# Side-chain swaps in a nanobody against a TNase-like protein

The target was a TNase-like domain-containing protein from a candidate division Zixibacteria bacterium.

Target sequence, possibly a single domain: MEKTFENVALVLDAQTFVADTDYGVIRLDKVMRPEHYNLDDGKLKRKLCKLIEGRKVEVNTIDTDRIGRRIAHVTVDGMSVNEIMRREIIRLYGCDNQKVIDN

Starting nanobody, numbered sequentially along the chain: QVQLVESGGGLVQAGGSLRLSCTASGYTSRINAMAWYRQAPGKERELVAAITRGGVIVYADSVKGRFTISRDNTKNTVSLQMDSLKPEDTAVYYCNAKVTNPVTGGADDFWGQGTQVTVSS

Backbone model:
């Protein structure tokens, strides 16, 4: 399986970034976008920015979606970016003792 | 340190065109990408277009086909050609640069002062 090393030029959202190569737009595999909070306030995006923006990452492309974005497992400094982002989503929304549903 | 200076905003009738320009100065050798964002009253700042050091271009879906981002030979000036303008394009447009921090390896954001674009119906 061929892996590539990409310089991350900018992060687009909690799952998606732009690499400065032929791979263009890359989506993190198995990172689900939470839809029930105003997550467009960018907290998860800021987390991904701090992990990878401006850095070199290892990209293992496993698929391509219908609009041509590459779906990948991404590693930085030996750490899975996909796992870190899944854990952060759970930390913010899945394991919170407070209710997340407006009543 | 990177400083960004925008120009080119103004008032235009729907269907018209404007060209925005942004020039970066200072520590420009580590700019990874330059971008245009916009913010309408009561809305969050949103990406409009970006161009990476290597020339990869991204547009928001709402502007694709109408706006064109480009840059000069120095790669320190980016322009946004805005054609077929609509009233919903009315916003403050901000230039942004993503700059590599050589100590941490991550990126820092630098922002221009913003330039108002108003599209009348």
């Amino acid at each position: 399986m061929e892996k590539t090393f990409e310089n991350v030029a900018l992060v687009l959202d909690a799952q998606t970034f732009v690499a400065d190569t032929d791979y263009g737009v890359i989506r993190l595999d198995k990172v689900m976008r939470p839809e029930h909070y105003n997550l467009d306030d960018g907290k998860l995006k800021r987390k991904l920015c701090k992990l990878i923006e401006g850095r070199k990452v290892e990209v293992n492309t496993i698929d391509t979606d219908r609009i041509g974005r590459r779906i990948a497992h991404v590693t930085v400094d030996g750490m899975s970016v996909n796992e870190i982002m899944r854990r952060e989503i759970i930390r913010l929304y899945g394991c919170d003792n407070q209710k997340v549903i407006d009543n | 340190q990177v400083q960004l200076v925008e120009s080119g905003g103004g008032l235009v009738q729907a269907g018209g065109s404007l060209r925005l320009s942004c020039t970066a100065s200072g520590y420009t050798s580590r700019i990874n990408a330059m971008a245009w964002y916009r913010q309408a009253p009561g809305k969050e700042r949103e990406l409009v277009a970006a161009i990476t050091r290597g020339g990869v271009i991204v547009y928001a879906d709402s502007v694709k086909g109408r706006f064109t981002i480009s840059r000069d030979n120095t790669k320190n000036t980016v322009s946004l050609q805005m054609d077929s303008l609509k009233p919903e394009d009315t916003a403050v447009y901000y230039c942004n640069a993503k700059v590599t921090n050589p100590v941490t390896g991550g990126a820092d954001d630098f922002w221009g002062q913003g330039t108002q674009v108003t599209v009348s119906s």

All structures and binding outcomes here were computed, and none was checked by experiment.

1. With V56H in CDR2, the binder was predicted to hold the target more loosely. The valine had packed against V18 on a target strand, and histidine kept that contact while also reaching target G24. The extra reach brought no benefit, perhaps because a polar ring suits this hydrophobic spot less well than a compact aliphatic group. The starting design remained the template.

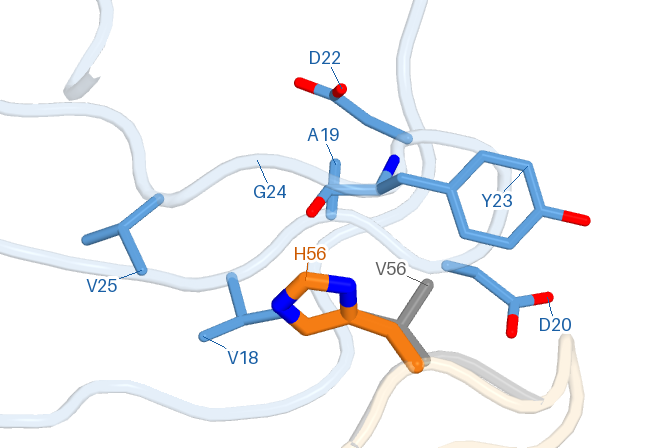
V56H near target V18 and G24, with the old side chain gray, the new one orange and target residues blue. Each close-up shows one of several predicted models, with close polar atoms joined by dashes; the discussion ignores those that don't recur across predictions.

2. The predicted effect of G105Q/A107Y in CDR3 was much weaker binding. Binder A107 had packed on target E53 and shared a backbone-to-backbone hydrogen bond with it, while G105 only brushed target E53, G54 and R55. The variant could not be docked with confidence. Larger side chains may have disturbed the loop's close approach, though either swap could have been responsible.

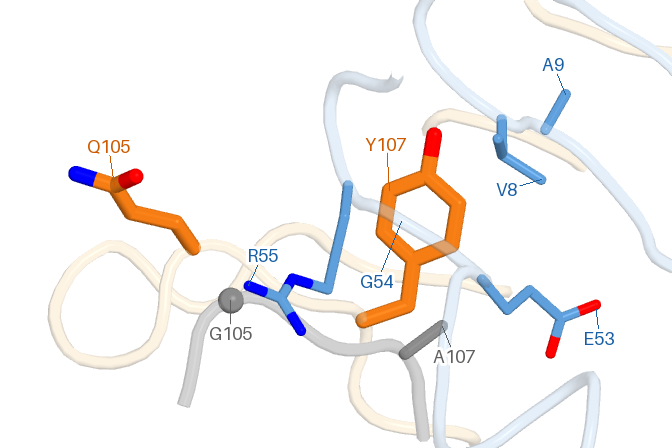
G105Q/A107Y beside target E53, G54 and R55.

3. Versus the template, T52K/G105Y was predicted to bind far worse. In CDR2, T52 had packed on target A9 and hydrogen-bonded to target D20, whereas G105 in CDR3 had lain at the fringe of the interface. No reliable pose emerged. Lysine might seem a natural partner for aspartate, but it may be too long for the threonine's place; the loss of the glycine was an equally open explanation.

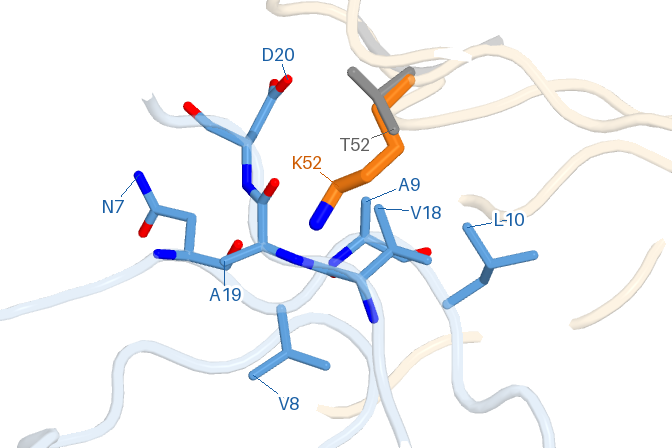
T52K near target A9 and D20, with the variant laid onto the template's pose.

4. The predicted affinity with A107K trailed that of the template. The nanobody settled into a different pose, where the lysine packed on target T21 and the alanine's packing and backbone bond with target E53 were gone. No salt bridge to that glutamate formed. I read this as a site where a small residue lets two backbones meet.

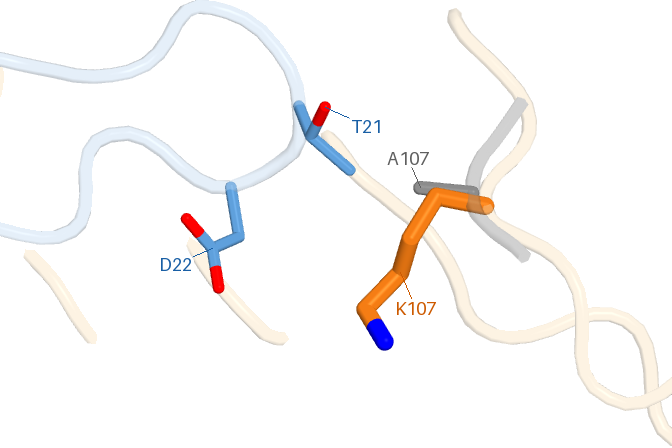
A107K near target T21 and D22, with the template laid onto the new pose.

5. With N32F in CDR1, the modelled binder held the target far more loosely. The asparagine had packed against A9 on a target strand, and with phenylalanine there was no dependable pose. An exposed alanine can welcome a hydrophobic partner, but a rigid aromatic ring probably needed more room than this spot offered.

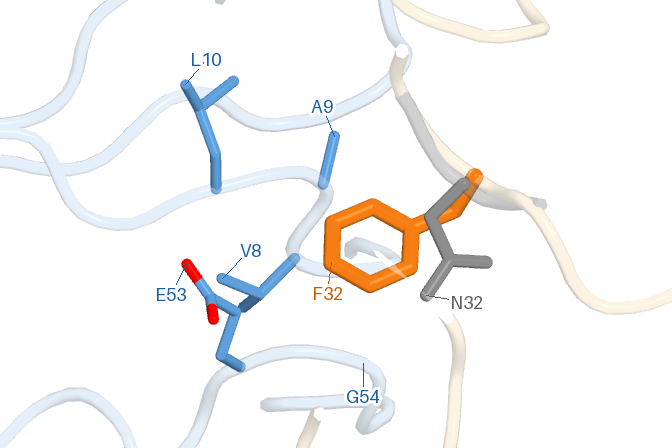
N32F near target A9 and L10, with the variant laid onto the template's pose.

6. The expected effect of T52K/R53E in CDR2 was much weaker binding. The swaps removed the threonine that had contacted target A9 and D20, and reversed the charge of an arginine that had grazed D20. The complex could not be placed confidently. T52K had now featured in two such variants, which cast suspicion on it, but a new acid beside D20 could also have been repulsive.

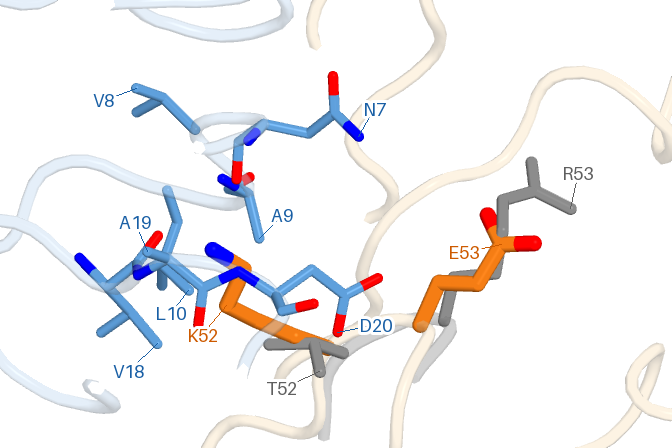
T52K/R53E near target A9 and D20, with the variant laid onto the template's pose.

7. Against the template, T100S in CDR3 was predicted to bind better. Serine, like threonine, made only glancing contact with target G54. The difference appeared farther along the loop, where the backbone of binder T104 gained a hydrogen bond to target R55. Removing the branching methyl group may have let CDR3 settle more comfortably. This variant became the template.

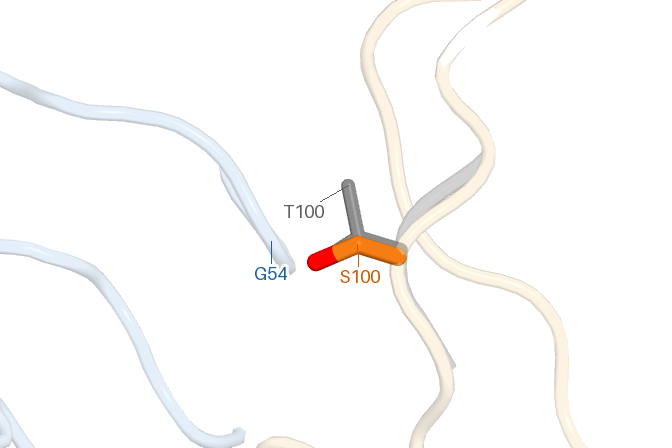
T100S beside target G54.

8. The computed affinity with R53K about equalled that of the template. Both basic side chains only skimmed target D20, so this conservative CDR2 swap changed little locally. The backbone bond from binder T104 to target R55 disappeared without evident cost, suggesting that it was not the whole reason for the serine's benefit. The template kept R53.

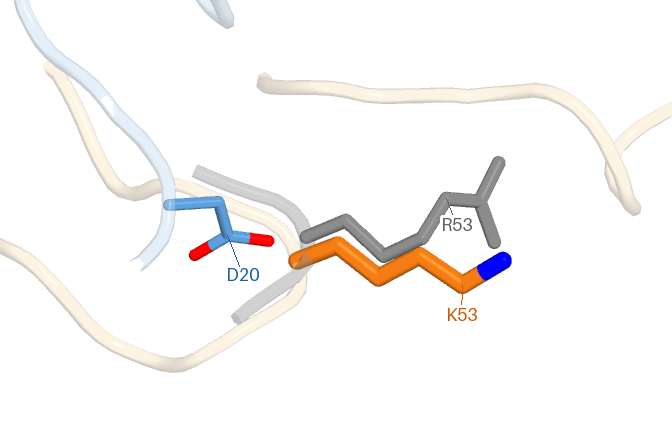
R53K beside target D20.

9. With K98Y/G105P in CDR3, the binder was expected to grip the target far more loosely. Binder K98 had packed on target L10 and E53 and formed a salt bridge with the glutamate, while G105 lightly touched target G54 and R55. No trustworthy pose was found. Tyrosine cannot supply the positive charge, and proline restricts a backbone that glycine leaves flexible, so either could have done the damage.

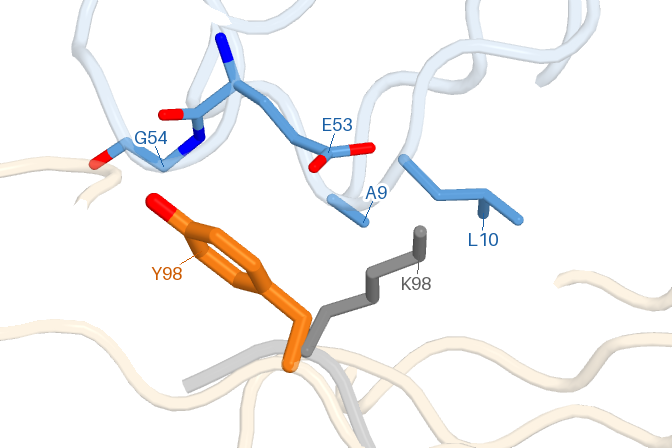
K98Y near target L10 and E53, with the variant laid onto the template's pose.

10. The computed effect of K98R/S100T was far weaker binding. The lysine's contacts with target L10 and E53, and the serine's light touch on target G54, gave way to an uncertain pose. Since S100T merely restored the original residue, this was the starting design with K98R alone, and the start itself had docked. Positive charge was apparently not enough, perhaps because arginine's broad guanidinium group fitted poorly.

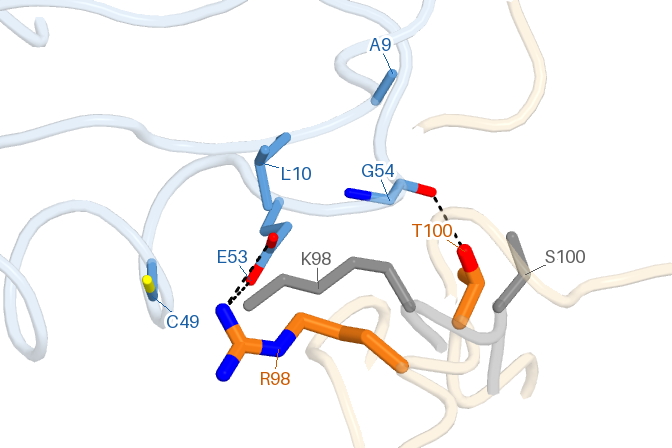
K98R/S100T near target L10, E53 and G54.

11. Versus the template, G106A in CDR3 was predicted to bind far worse. The glycine had skirted target E53, G54 and R55; alanine packed on R55, and binder T104 lost its backbone bond to that arginine. The same bond had vanished harmlessly with R53K, so the contacts hardly explained the size of the drop. The loop may need a backbone conformation that favors glycine.

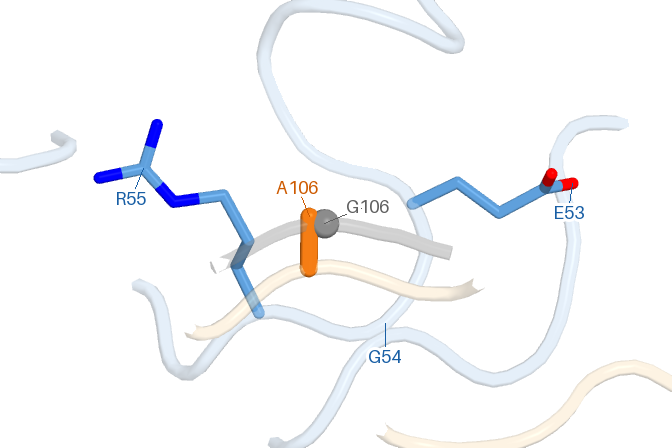
G106A beside target E53, G54 and R55.

12. The modelled affinity with V56M fell short of the template's. Valine had packed on target V18 and G24, and methionine added D22. Binder R53 gained a salt bridge to target D20, and binder V58 packed on target L12. However, binder T52 lost its hydrogen bond to D20, binder G54 exchanged its bond to D20 for a backbone-to-backbone one, and binder T104 let go of target R55. As with histidine, a larger residue reached farther without helping, here apparently by shifting CDR2.

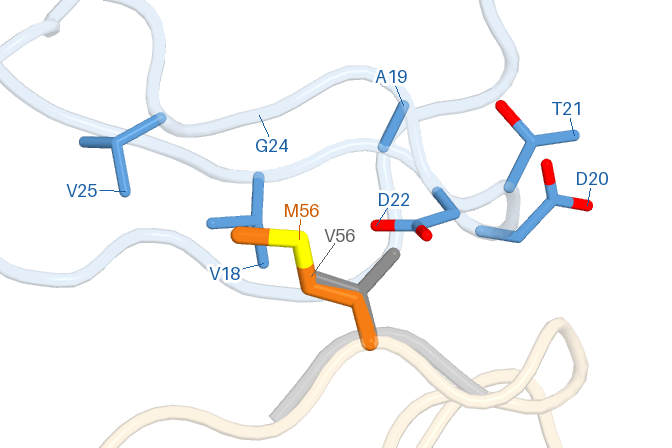
V56M near target V18, D20, D22 and G24.

13. With G54N/T104L, the binder was predicted to hold the target more tightly. In CDR2, N54 kept the glycine's backbone hydrogen bond to target D20, added a bond to that residue's backbone and packed against it. Binder T52 now packed on D20 too. In CDR3, L104 only grazed target R55, without the threonine's backbone bond. The richer contact around D20 seemed the likelier source of the gain, though neither swap was tried alone. Both were carried into the new template.

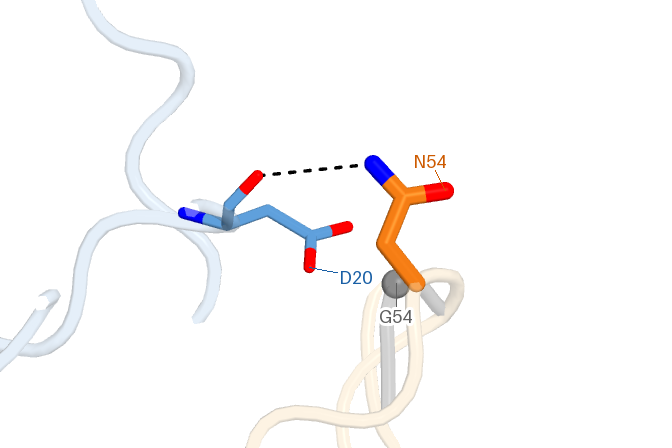
G54N beside target D20.

14. The expected effect of G106K was much weaker binding. Lysine, like the glycine before it, made only marginal contact with target E53, G54 and R55, so the contacts offered no explanation. With a small neutral side chain and a long charged one both costly, the simplest inference was that CDR3 needed glycine here for its shape.

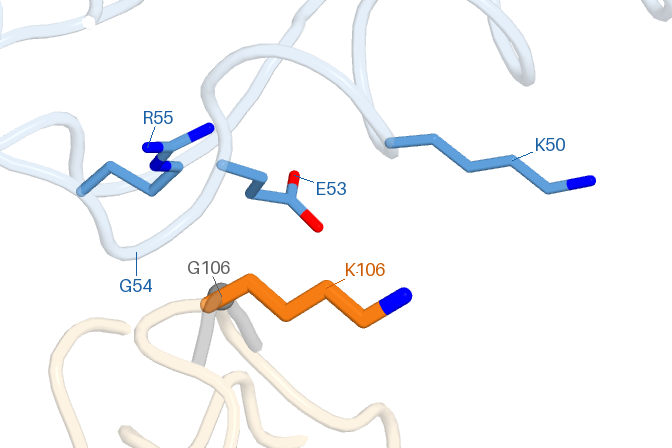
G106K near target K50, E53, G54 and R55.

15. Compared with the template, K98Q was predicted to bind far worse. The nanobody took up another pose, in which glutamine hydrogen-bonded to the backbone of target V11. The salt bridge to target E53 was lost, along with the packing on L10 and E53. Taken with the arginine result, this suggested that the site needs both the charge and the slender shape of lysine.

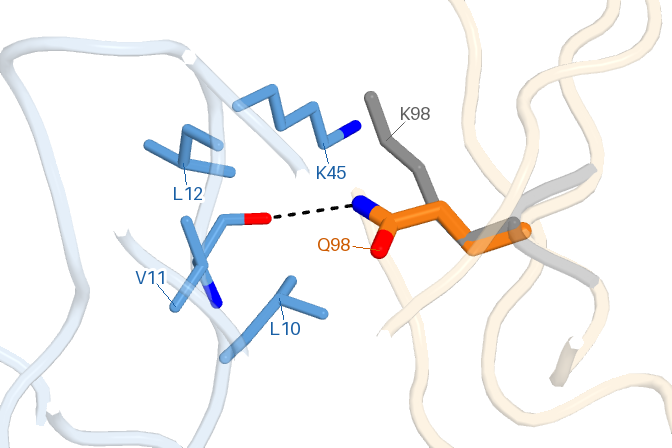
K98Q near target L10, V11 and L12, with the template laid onto the new pose.

16. The predicted affinity with L104K roughly matched that of the template. Neither side chain did more than brush target R55. Trading a hydrophobic residue for a charged one at no clear cost implied that this CDR3 position faced mostly solvent, and strengthened the case for N54 in the earlier pair. The template kept L104.

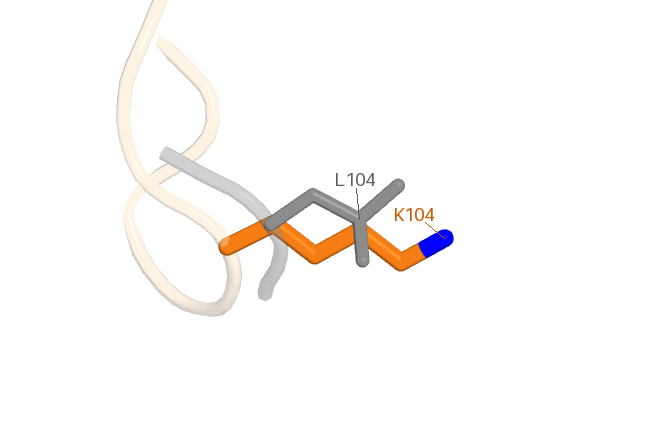
L104K, with no target residue close enough to be drawn.

17. With N32R/G55A, the binder was expected to hold the target far more loosely. In the template, N32 in CDR1 had lightly touched target A9, D20 and G54, and G55 in CDR2 had grazed D20. The variant bound in a different pose, with R32 just reaching target T21 and D22, and A55 making no lasting contact. Crowding at 32 would agree with the phenylalanine result, but losing a loop glycine could also have mattered.

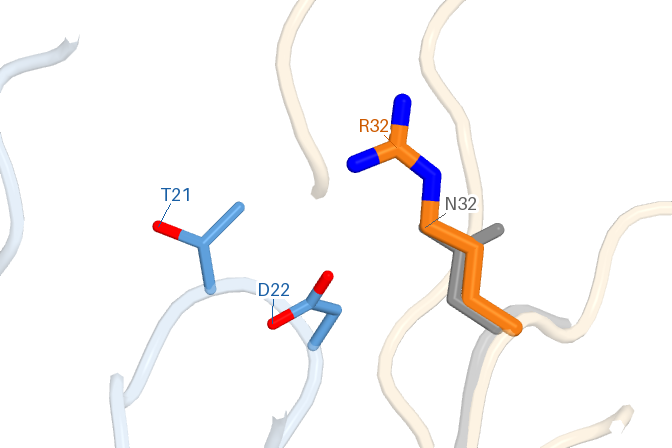
N32R near target T21 and D22, with the template laid onto the new pose.

18. The predicted effect of R53I/L104Y was weaker binding. Old and new side chains alike stayed peripheral, binder position 53 beside target D20 and position 104 beside target R55. However, binder N54 lost its hydrogen bond to the backbone of D20. A branched, uncharged neighbor may have nudged the asparagine out of place, although the tyrosine could not be ruled out. The template was retained.

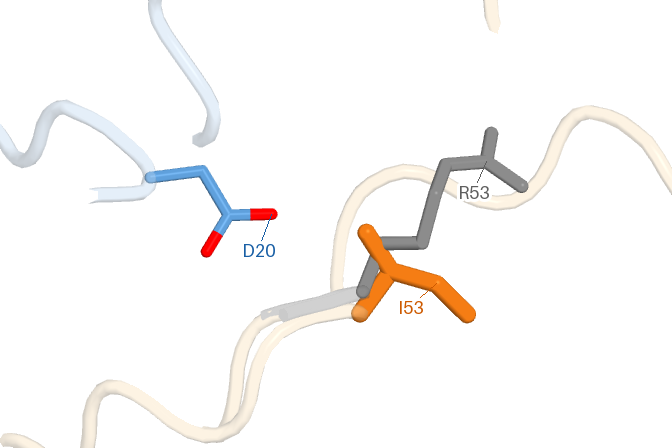
R53I beside target D20.

The best design was variant 13, carrying G54N/T100S/T104L. It was predicted to bind far better than the start, with a confidently modelled interface.

Final sequence: QVQLVESGGGLVQAGGSLRLSCTASGYTSRINAMAWYRQAPGKERELVAAITRNGVIVYADSVKGRFTISRDNTKNTVSLQMDSLKPEDTAVYYCNAKVSNPVLGGADDFWGQGTQVTVSS

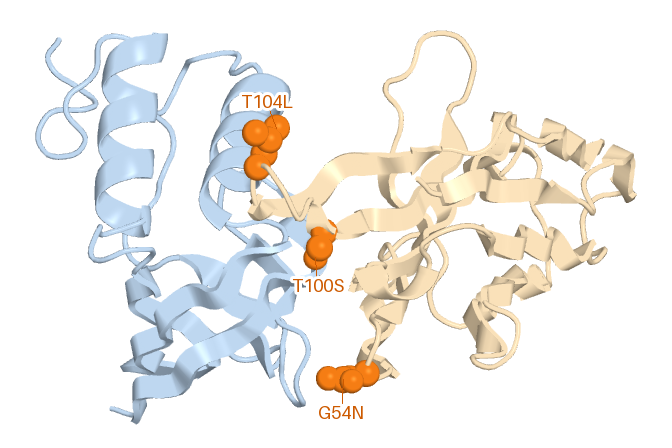
The final complex, with the target pale blue, the binder pale orange and the side chains that differ from the start as orange spheres.

The predictions favor a binder anchored on target D20 and E53, with compact packing on the neighboring strands. At D20 they favor short polar side chains that both hydrogen-bond and pack, namely binder T52 and N54. Binder T52 also covers target A9, A50 rests on L10, and V56 provides a small hydrophobic contact with V18, D20 and T21. At target E53 they favor lysine at binder 98 for the salt bridge and a small residue at 107 for backbone pairing. Binder D109 remains near that like-charged glutamate, but was never varied.

Within CDR3, the predictions prefer serine to threonine at 100 and glycine at 106, while 104 accepts leucine or lysine. They argue against bulk at 32, 56 and 107, and against replacing K98, even with arginine. Changes to T52, G55 or G105 also warrant caution, although these were tried only in pairs.